Student: This site mixes exposed hydrophobic side chains with lysines, arginines and polar loops. How can a nanobody cover the greasy parts while satisfying the polar ones?

The target is a bacterial DUF1697 domain-containing protein: MNGSKIKYIALLRGVNVGGKNKVSMPELKAAFENAGFTEVSTYINSGNVFFSCEEKEITDLQQQCRQVVLDTFSLEIPIAVLSVNALADALNHAPEWWDRDADSKHNAIVVIAPAKADAVIKTVGEAKPEYEKVAYHGQVIFWSAPIKTFSRTRWLKVVSTSAYGNITIRNANTIKKLLQPGSDKG

The starting nanobody is: QVKLQESGGGLVQPGESLTLSCAVSVRLFSIIVVGWYRQAPGKQREMVASITTDDNTKYLDSVKGRFTVSRDNTKNTVKLQMNSLKPEDTAIYYCNAFTLSRYGDAVYWGQGTQVTVSS

Co-folded model of the target and the binder:
Amino acid sequence: MNGSKIKYIALLRGVNVGGKNKVSMPELKAAFENAGFTEVSTYINSGNVFFSCEEKEITDLQQQCRQVVLDTFSLEIPIAVLSVNALADALNHAPEWWDRDADSKHNAIVVIAPAKADAVIKTVGEAKPEYEKVAYHGQVIFWSAPIKTFSRTRWLKVVSTSAYGNITIRNANTIKKLLQPGSDKG
Amino acid sequence: QVKLQESGGGLVQPGESLTLSCAVSVRLFSIIVVGWYRQAPGKQREMVASITTDDNTKYLDSVKGRFTVSRDNTKNTVKLQMNSLKPEDTAIYYCNAFTLSRYGDAVYWGQGTQVTVSS
Repeated sequence: MNGSKIKYIALLRGVNVGGKNKVSMPELKAAFENAGFTEVSTYINSGNVFFSCEEKEITDLQQQCRQVVLDTFSLEIPIAVLSVNALADALNHAPEWWDRDADSKHNAIVVIAPAKADAVIKTVGEAKPEYEKVAYHGQVIFWSAPIKTFSRTRWLKVVSTSAYGNITIRNANTIKKLLQPGSDKG
Repeated sequence: QVKLQESGGGLVQPGESLTLSCAVSVRLFSIIVVGWYRQAPGKQREMVASITTDDNTKYLDSVKGRFTVSRDNTKNTVKLQMNSLKPEDTAIYYCNAFTLSRYGDAVYWGQGTQVTVSS
């Protein structure tokens, strides 16, 4: 097959949070390789998995990734998948206020297809402009809020909404490092 | 992993009180939101009360004034004081913890404790 391979990132929700390793990164890498993905690597132990394959529908890739994780670890967890190019495009459209000051928390909320960013935002409700800023591009919702008032944000309440099933969250430092040269060497 | 264990459920008469406790396996300051939820037979789980790291609280309208959520960072516990209990408060009560760290987001649930209010 001389067709171009697309580089993707799978973002697994809730993997090894708190530093405890219920999911082995070498085993996760091997499981993705055994499923037929190539150039597989992980970035840190929080379930950020690079892989390459022929272009496929995002929803199909997400289902395939979920099945790999279920079969290997007996875990049913949300997984967002997007191409590296789609993530790069989203970050190129990050608002001017995102990741610009150290006194705020800056997060990327990655939407899990077939859900759409605008529908997720509608379900969470209107942001509180005195406490937070929210914008989106593609599958990525940008969320920033001052550390001192972070607990007062609308978006912190996402966990109590139906939208939480359709997202996973990474801080800005992590999501930017996924795009840096060499981050896919794991 | 964050582990949660609820306790304090039981059978009570209408108008009586119960205190539920949620023991958390990590320091509470590392958890952004702790929530209490309940699920009655045949109904969807609903949020009853929540508390943040800086003691901001939120309550379901039907329990406002009767229920109080509080936390004790020293004991790593979150309590739900339930006063003036009614038969419609009968449910399994769960606590959960929401974390957002450099490892990403996660939510952890306890196994639940039964509260039954009978006439």

Tutor: Every structure and binding outcome here is computed, not measured. Numbering runs sequentially along each chain, not by an antibody scheme. Each variant edits the baseline, the best binder so far.

Student: What about V to I at position 33, T to I at 57, K to S at 58 and Y to G at 103?

Tutor: Together they are predicted to stabilize the complex and become the baseline. In CDR2, S58 hydrogen-bonds to target K157, plausibly relieving repulsion between lysines. CDR1's I33 packs on that lysine instead of target L156, while CDR3's G103 gives up packing on target S46. No single edit can be credited.

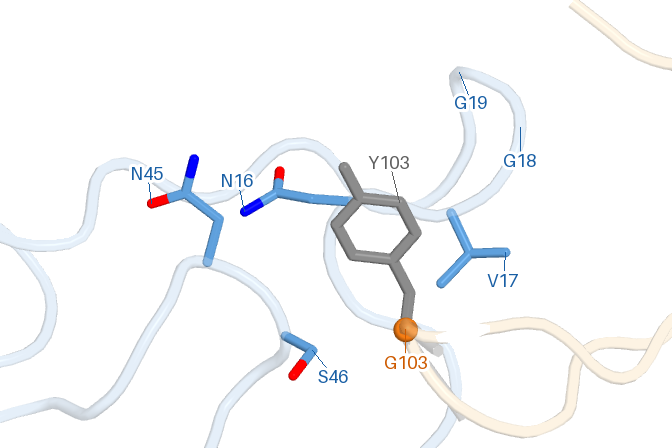
Y to G at position 103 near target V17 and S46, with old side chains gray, new ones orange and the target blue. These views use one predicted model apiece and draw its polar contacts as dashes; some don't hold up in repeat predictions, and the text doesn't count them.

Student: And R to Y at position 102 with D to E at 105?

Tutor: That pair is expected to hurt badly. CDR3's E105 keeps the salt bridge to target R13 but loses the hydrogen bond to target Y164, perhaps because it is longer. Position 102 makes little contact either way.

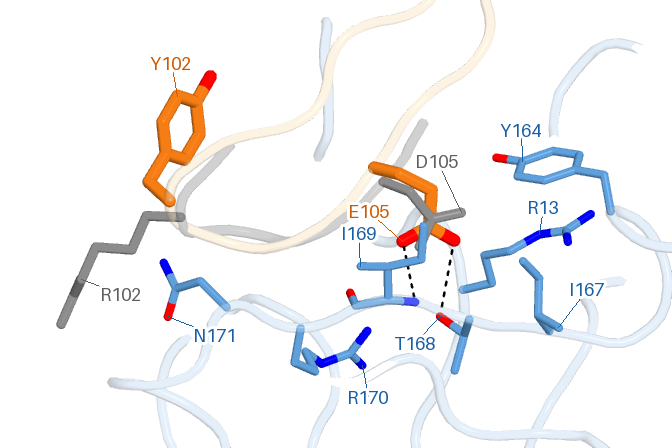
R to Y at position 102 and D to E at 105, with target R13, Y164 and N171.

Student: Take T to V at position 52, D to E at 54, S to E at 58 and G to Y at 103.

Tutor: These are predicted to destabilize the complex. E58 gains a salt bridge to target K157, but E54 loses the hydrogen bond to target S151, and binder L100 leaves target F150.

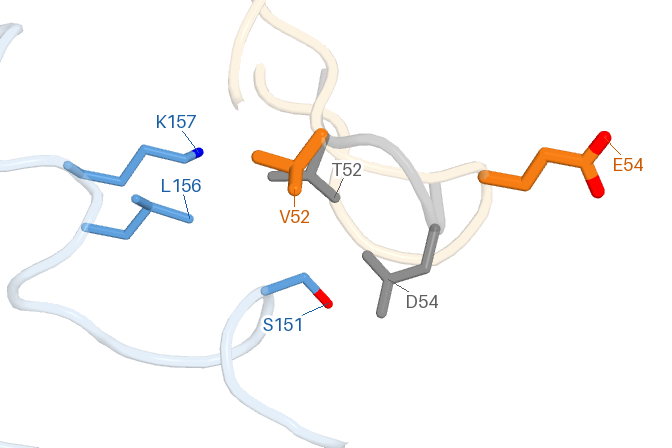
T to V at position 52 and D to E at 54, with target S151, L156 and K157.

Student: What about I to D at position 32 and S to A at 50?

Tutor: They are expected to help, and both enter the baseline. D32 gives up packing on target L156, and A50 makes little contact. The binder shifts, though, and its N56 hydrogen-bonds to target K148's backbone, so the gain may be indirect.

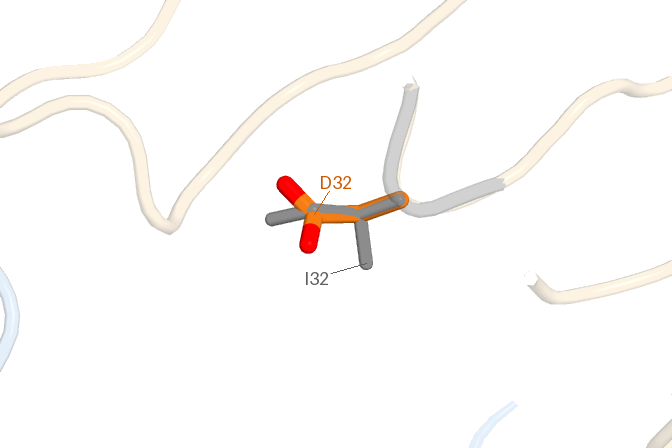
I to D at position 32, with the old binder overlaid on the new pose and no target residue close enough to draw.

Student: Consider A to S at position 50, D to E at 54, I to T at 57 and F to V at 98.

Tutor: Severe destabilization is predicted, with no reliable placement of the binder. CDR3's F98 normally packs against target L156, V159 and Y164. Valine may be too small for that patch, though the other edits could contribute.

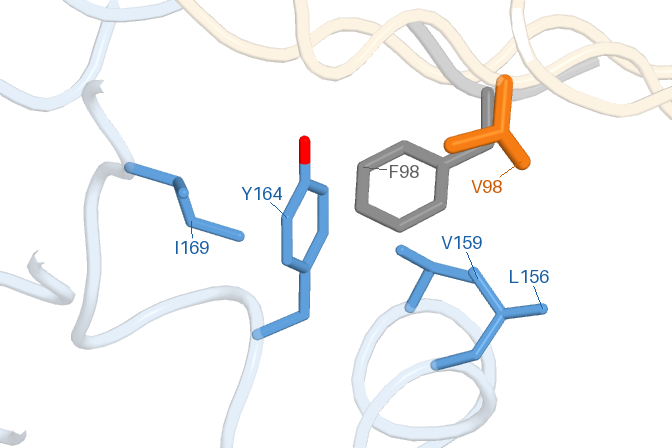
F to V at position 98, with target L156, V159 and Y164.

Student: And I to V at position 33, I to T at 57, S to I at 58 and R to E at 102?

Tutor: This set is expected to hurt greatly. Baseline S58 hydrogen-bonds to target S151's backbone. Isoleucine lacks the hydroxyl and packs on target K157 instead. Binder N56 loses its bond to that backbone too, suggesting a loosened CDR2.

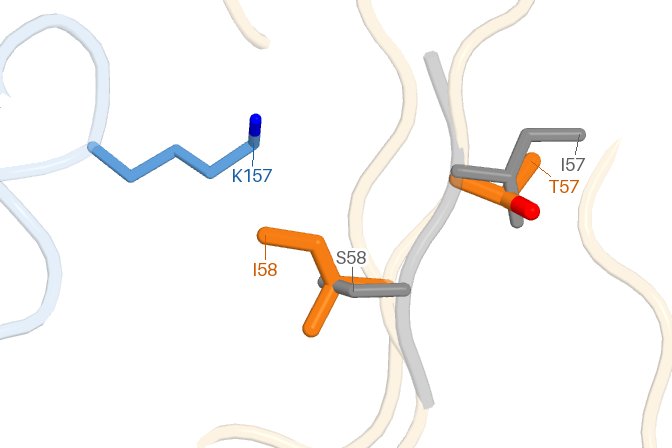
S to I at position 58 and I to T at 57 near target K157, with the old binder overlaid on the new pose.

Student: What of A to H at position 50 and D to M at 105?

Tutor: They are predicted to destabilize the complex sharply, leaving its arrangement uncertain. Baseline D105 hydrogen-bonds to target Y164 and T168 and pairs with target R170. Methionine cannot replace that carboxylate, and H50 may add crowding.

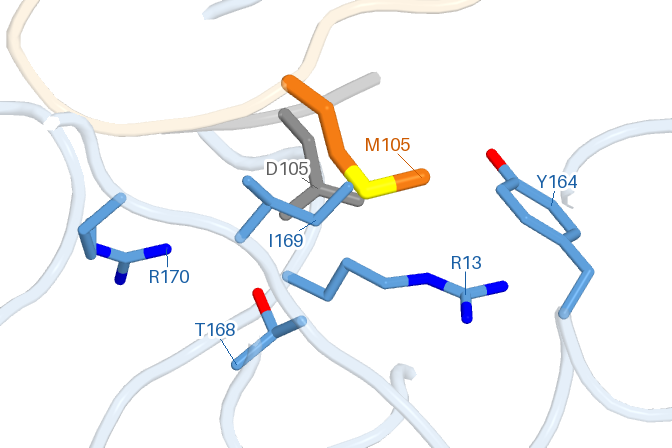
D to M at position 105, with target Y164, T168 and R170.

Student: Take I to F at position 33, I to L at 57, G to D at 104 and D to Q at 105.

Tutor: These are expected to hurt severely, and no dependable pose emerges. Q105 is polar but lacks aspartate's charge, while D104 replaces a flexible glycine beside target I169. Either could disrupt CDR3.

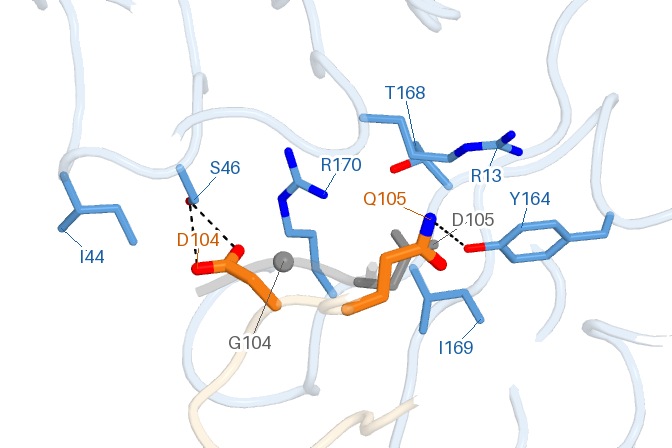
G to D at position 104 and D to Q at 105, with target R13, I169 and R170.

Student: And N to D at position 96 with D to Y at 105?

Tutor: Strong destabilization is predicted. The binder sits differently, with Y105 against target W143, F150 and L156, and the aspartate's network gone. Aromatic packing apparently cannot compensate. D96 has no lasting contact.

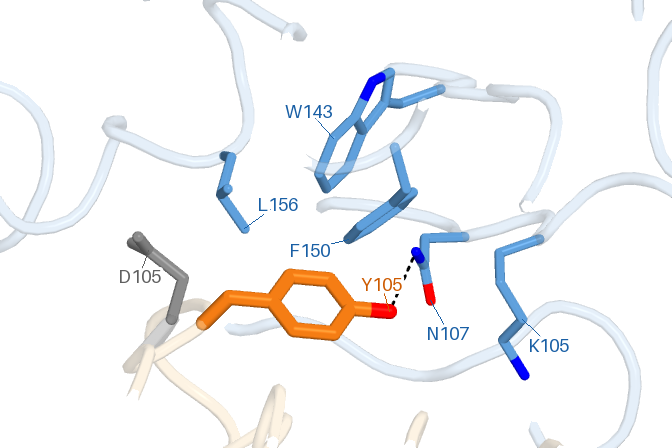
D to Y at position 105 near target W143, F150 and L156, with the old binder overlaid on the new pose.

Student: What about N to H at position 56 and S to Q at 101?

Tutor: The pair is expected to hurt. H56 rests on target I147 and K148 but loses asparagine's hydrogen bonds to target K148 and S151. That seems the likelier cause, since position 101 only grazes target N171 either way.

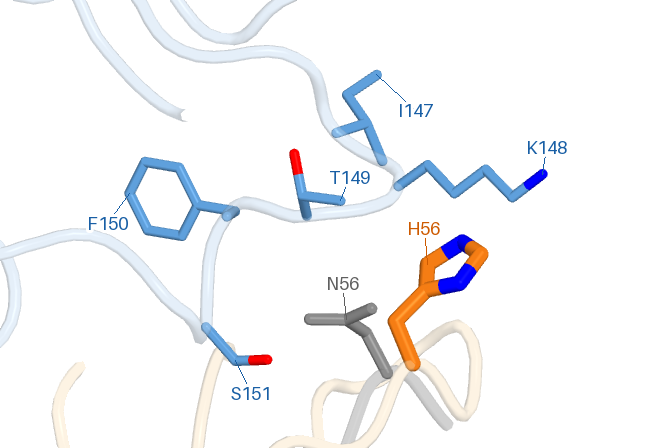
N to H at position 56, with target I147, K148 and S151.

Student: Consider D to E at position 54, I to P at 57, F to Y at 98 and L to I at 100.

Tutor: They are predicted to destabilize the complex. Y98 keeps its partners and E54 gains a salt bridge to target K105. However, I100, branched nearer the backbone, loses target F150, and binder N56 loses its bond to target K148.

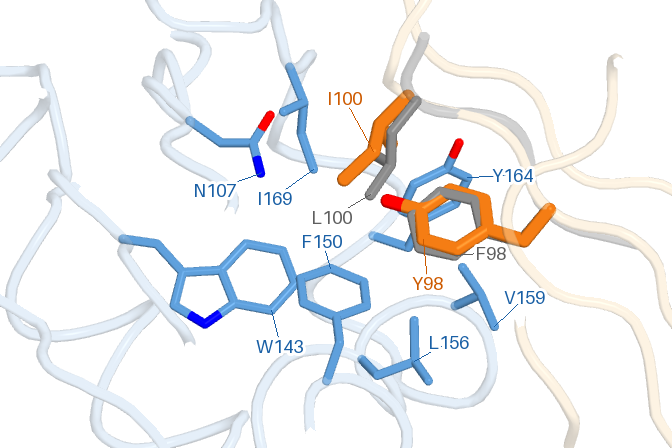
F to Y at position 98 and L to I at 100, with target W143, F150 and Y164.

Student: And N to Q at position 56, F to M at 98, S to T at 101 and R to L at 102?

Tutor: These are expected to hurt considerably. Q56 keeps an amide but loses the hydrogen bonds to target K148 and S151, suggesting that length matters. M98 also loses the ring's contact with target Y164.

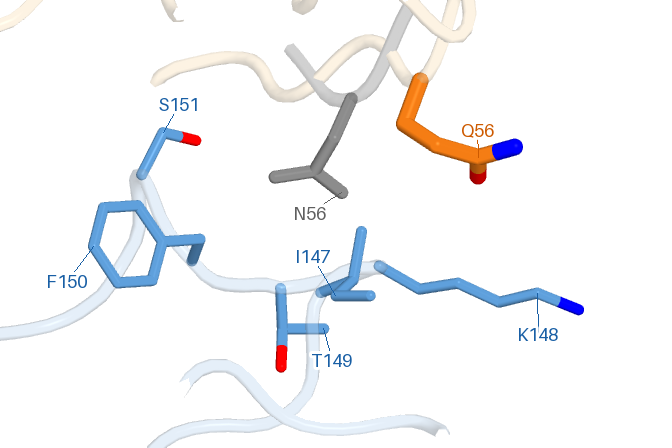
N to Q at position 56, with target I147, K148 and S151.

Student: Take F to L at position 29, I to T at 57, S to E at 58 and G to Y at 103.

Tutor: The prediction is a less stable complex, with a shifted binder. E58 loses the bond to target S151, and Y103 trades backbone hydrogen bonds to target S46 and R170 for packing on that serine. L29 and T57 make no lasting contact.

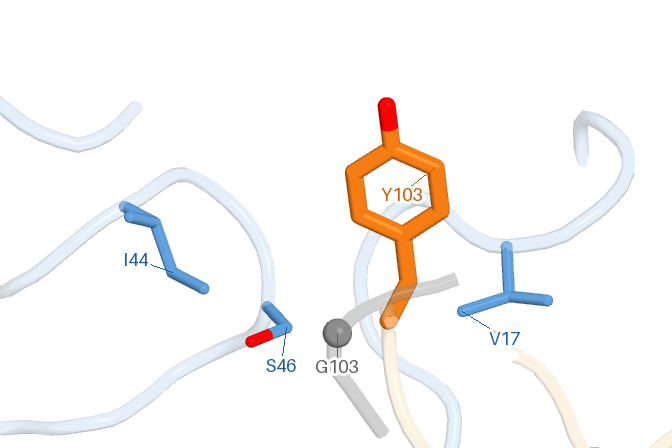
G to Y at position 103, with target V17, I44 and S46.

Student: What about V to L at position 34, T to V at 52, S to G at 101 and R to D at 102?

Tutor: They are predicted to stabilize the complex and join the baseline. Where arginine only brushes target S46, D102 hydrogen-bonds to target N171 and, through its backbone, target T174. V52 packs on target S151, while L34 and G101 contribute little contact. E102 appears in a losing variant, so reach may matter beyond charge, but neither is tested alone.

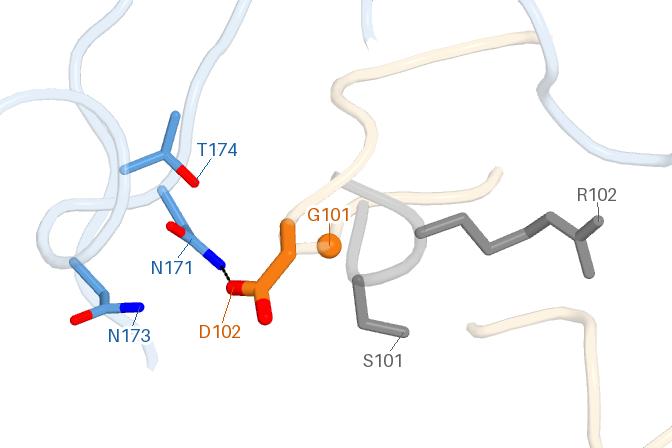
R to D at position 102 and S to G at 101 near target N171 and T174, with the old binder overlaid on the new pose.

Student: And D to Y at position 32, I to K at 33, D to Y at 105 and V to I at 107?

Tutor: These are expected to hurt badly, with no trustworthy pose. They remove D105's carboxylate and D32's salt bridge to target K105, which this baseline has. They also put a charge where I33 packs on target F150 and L156.

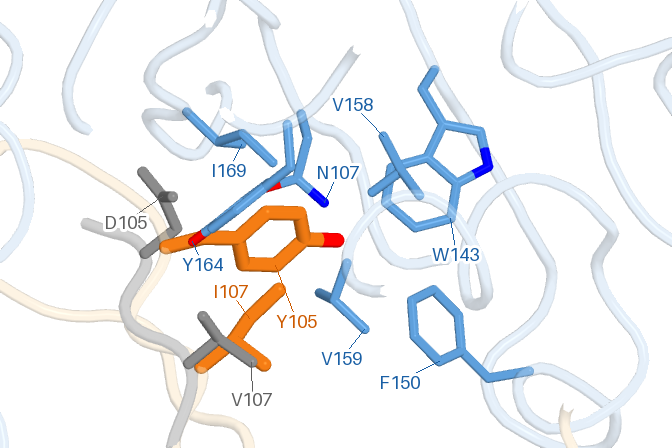
D to Y at position 105 and V to I at 107 near target F150, V159 and Y164, with the variant overlaid on the earlier pose.

Student: Which design comes out best?

Tutor: The one carrying all three accepted sets of edits, predicted to form a far more stable complex than the start: QVKLQESGGGLVQPGESLTLSCAVSVRLFSIDILGWYRQAPGKQREMVAAIVTDDNISYLDSVKGRFTVSRDNTKNTVKLQMNSLKPEDTAIYYCNAFTLGDGGDAVYWGQGTQVTVSS

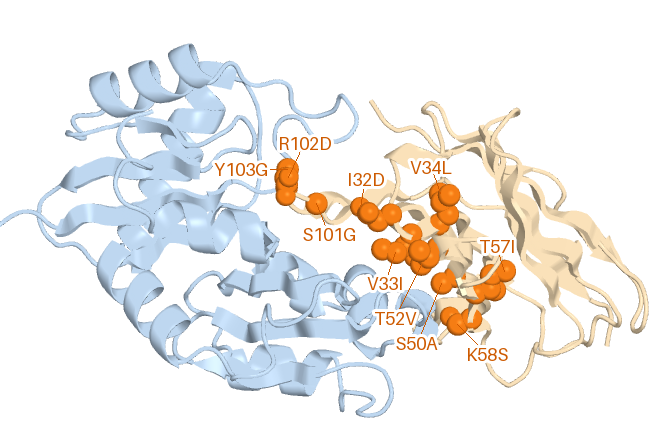
The final complex, with the target pale blue, the binder pale orange and side chains that differ from the start as orange spheres.

Student: So what does this target want?

Tutor: The predictions favor a short carboxylate at binder position 105, bonded to target Y164 and T168. Every variant replacing it fares far worse, though always alongside other edits. Hydrophobic I33, F98, L100 and V107 cover the target patch of W143, F150, L156, V159 and Y164. Compact polar N56 and S58 bond to the target backbone around S151, while D102 reaches target N171 and D32 pairs with target K105.

The predictions argue against longer side chains at binder positions 56, 58 and 105, against losing the ring at 98, and against trading hydrogen bonds for a new salt bridge elsewhere.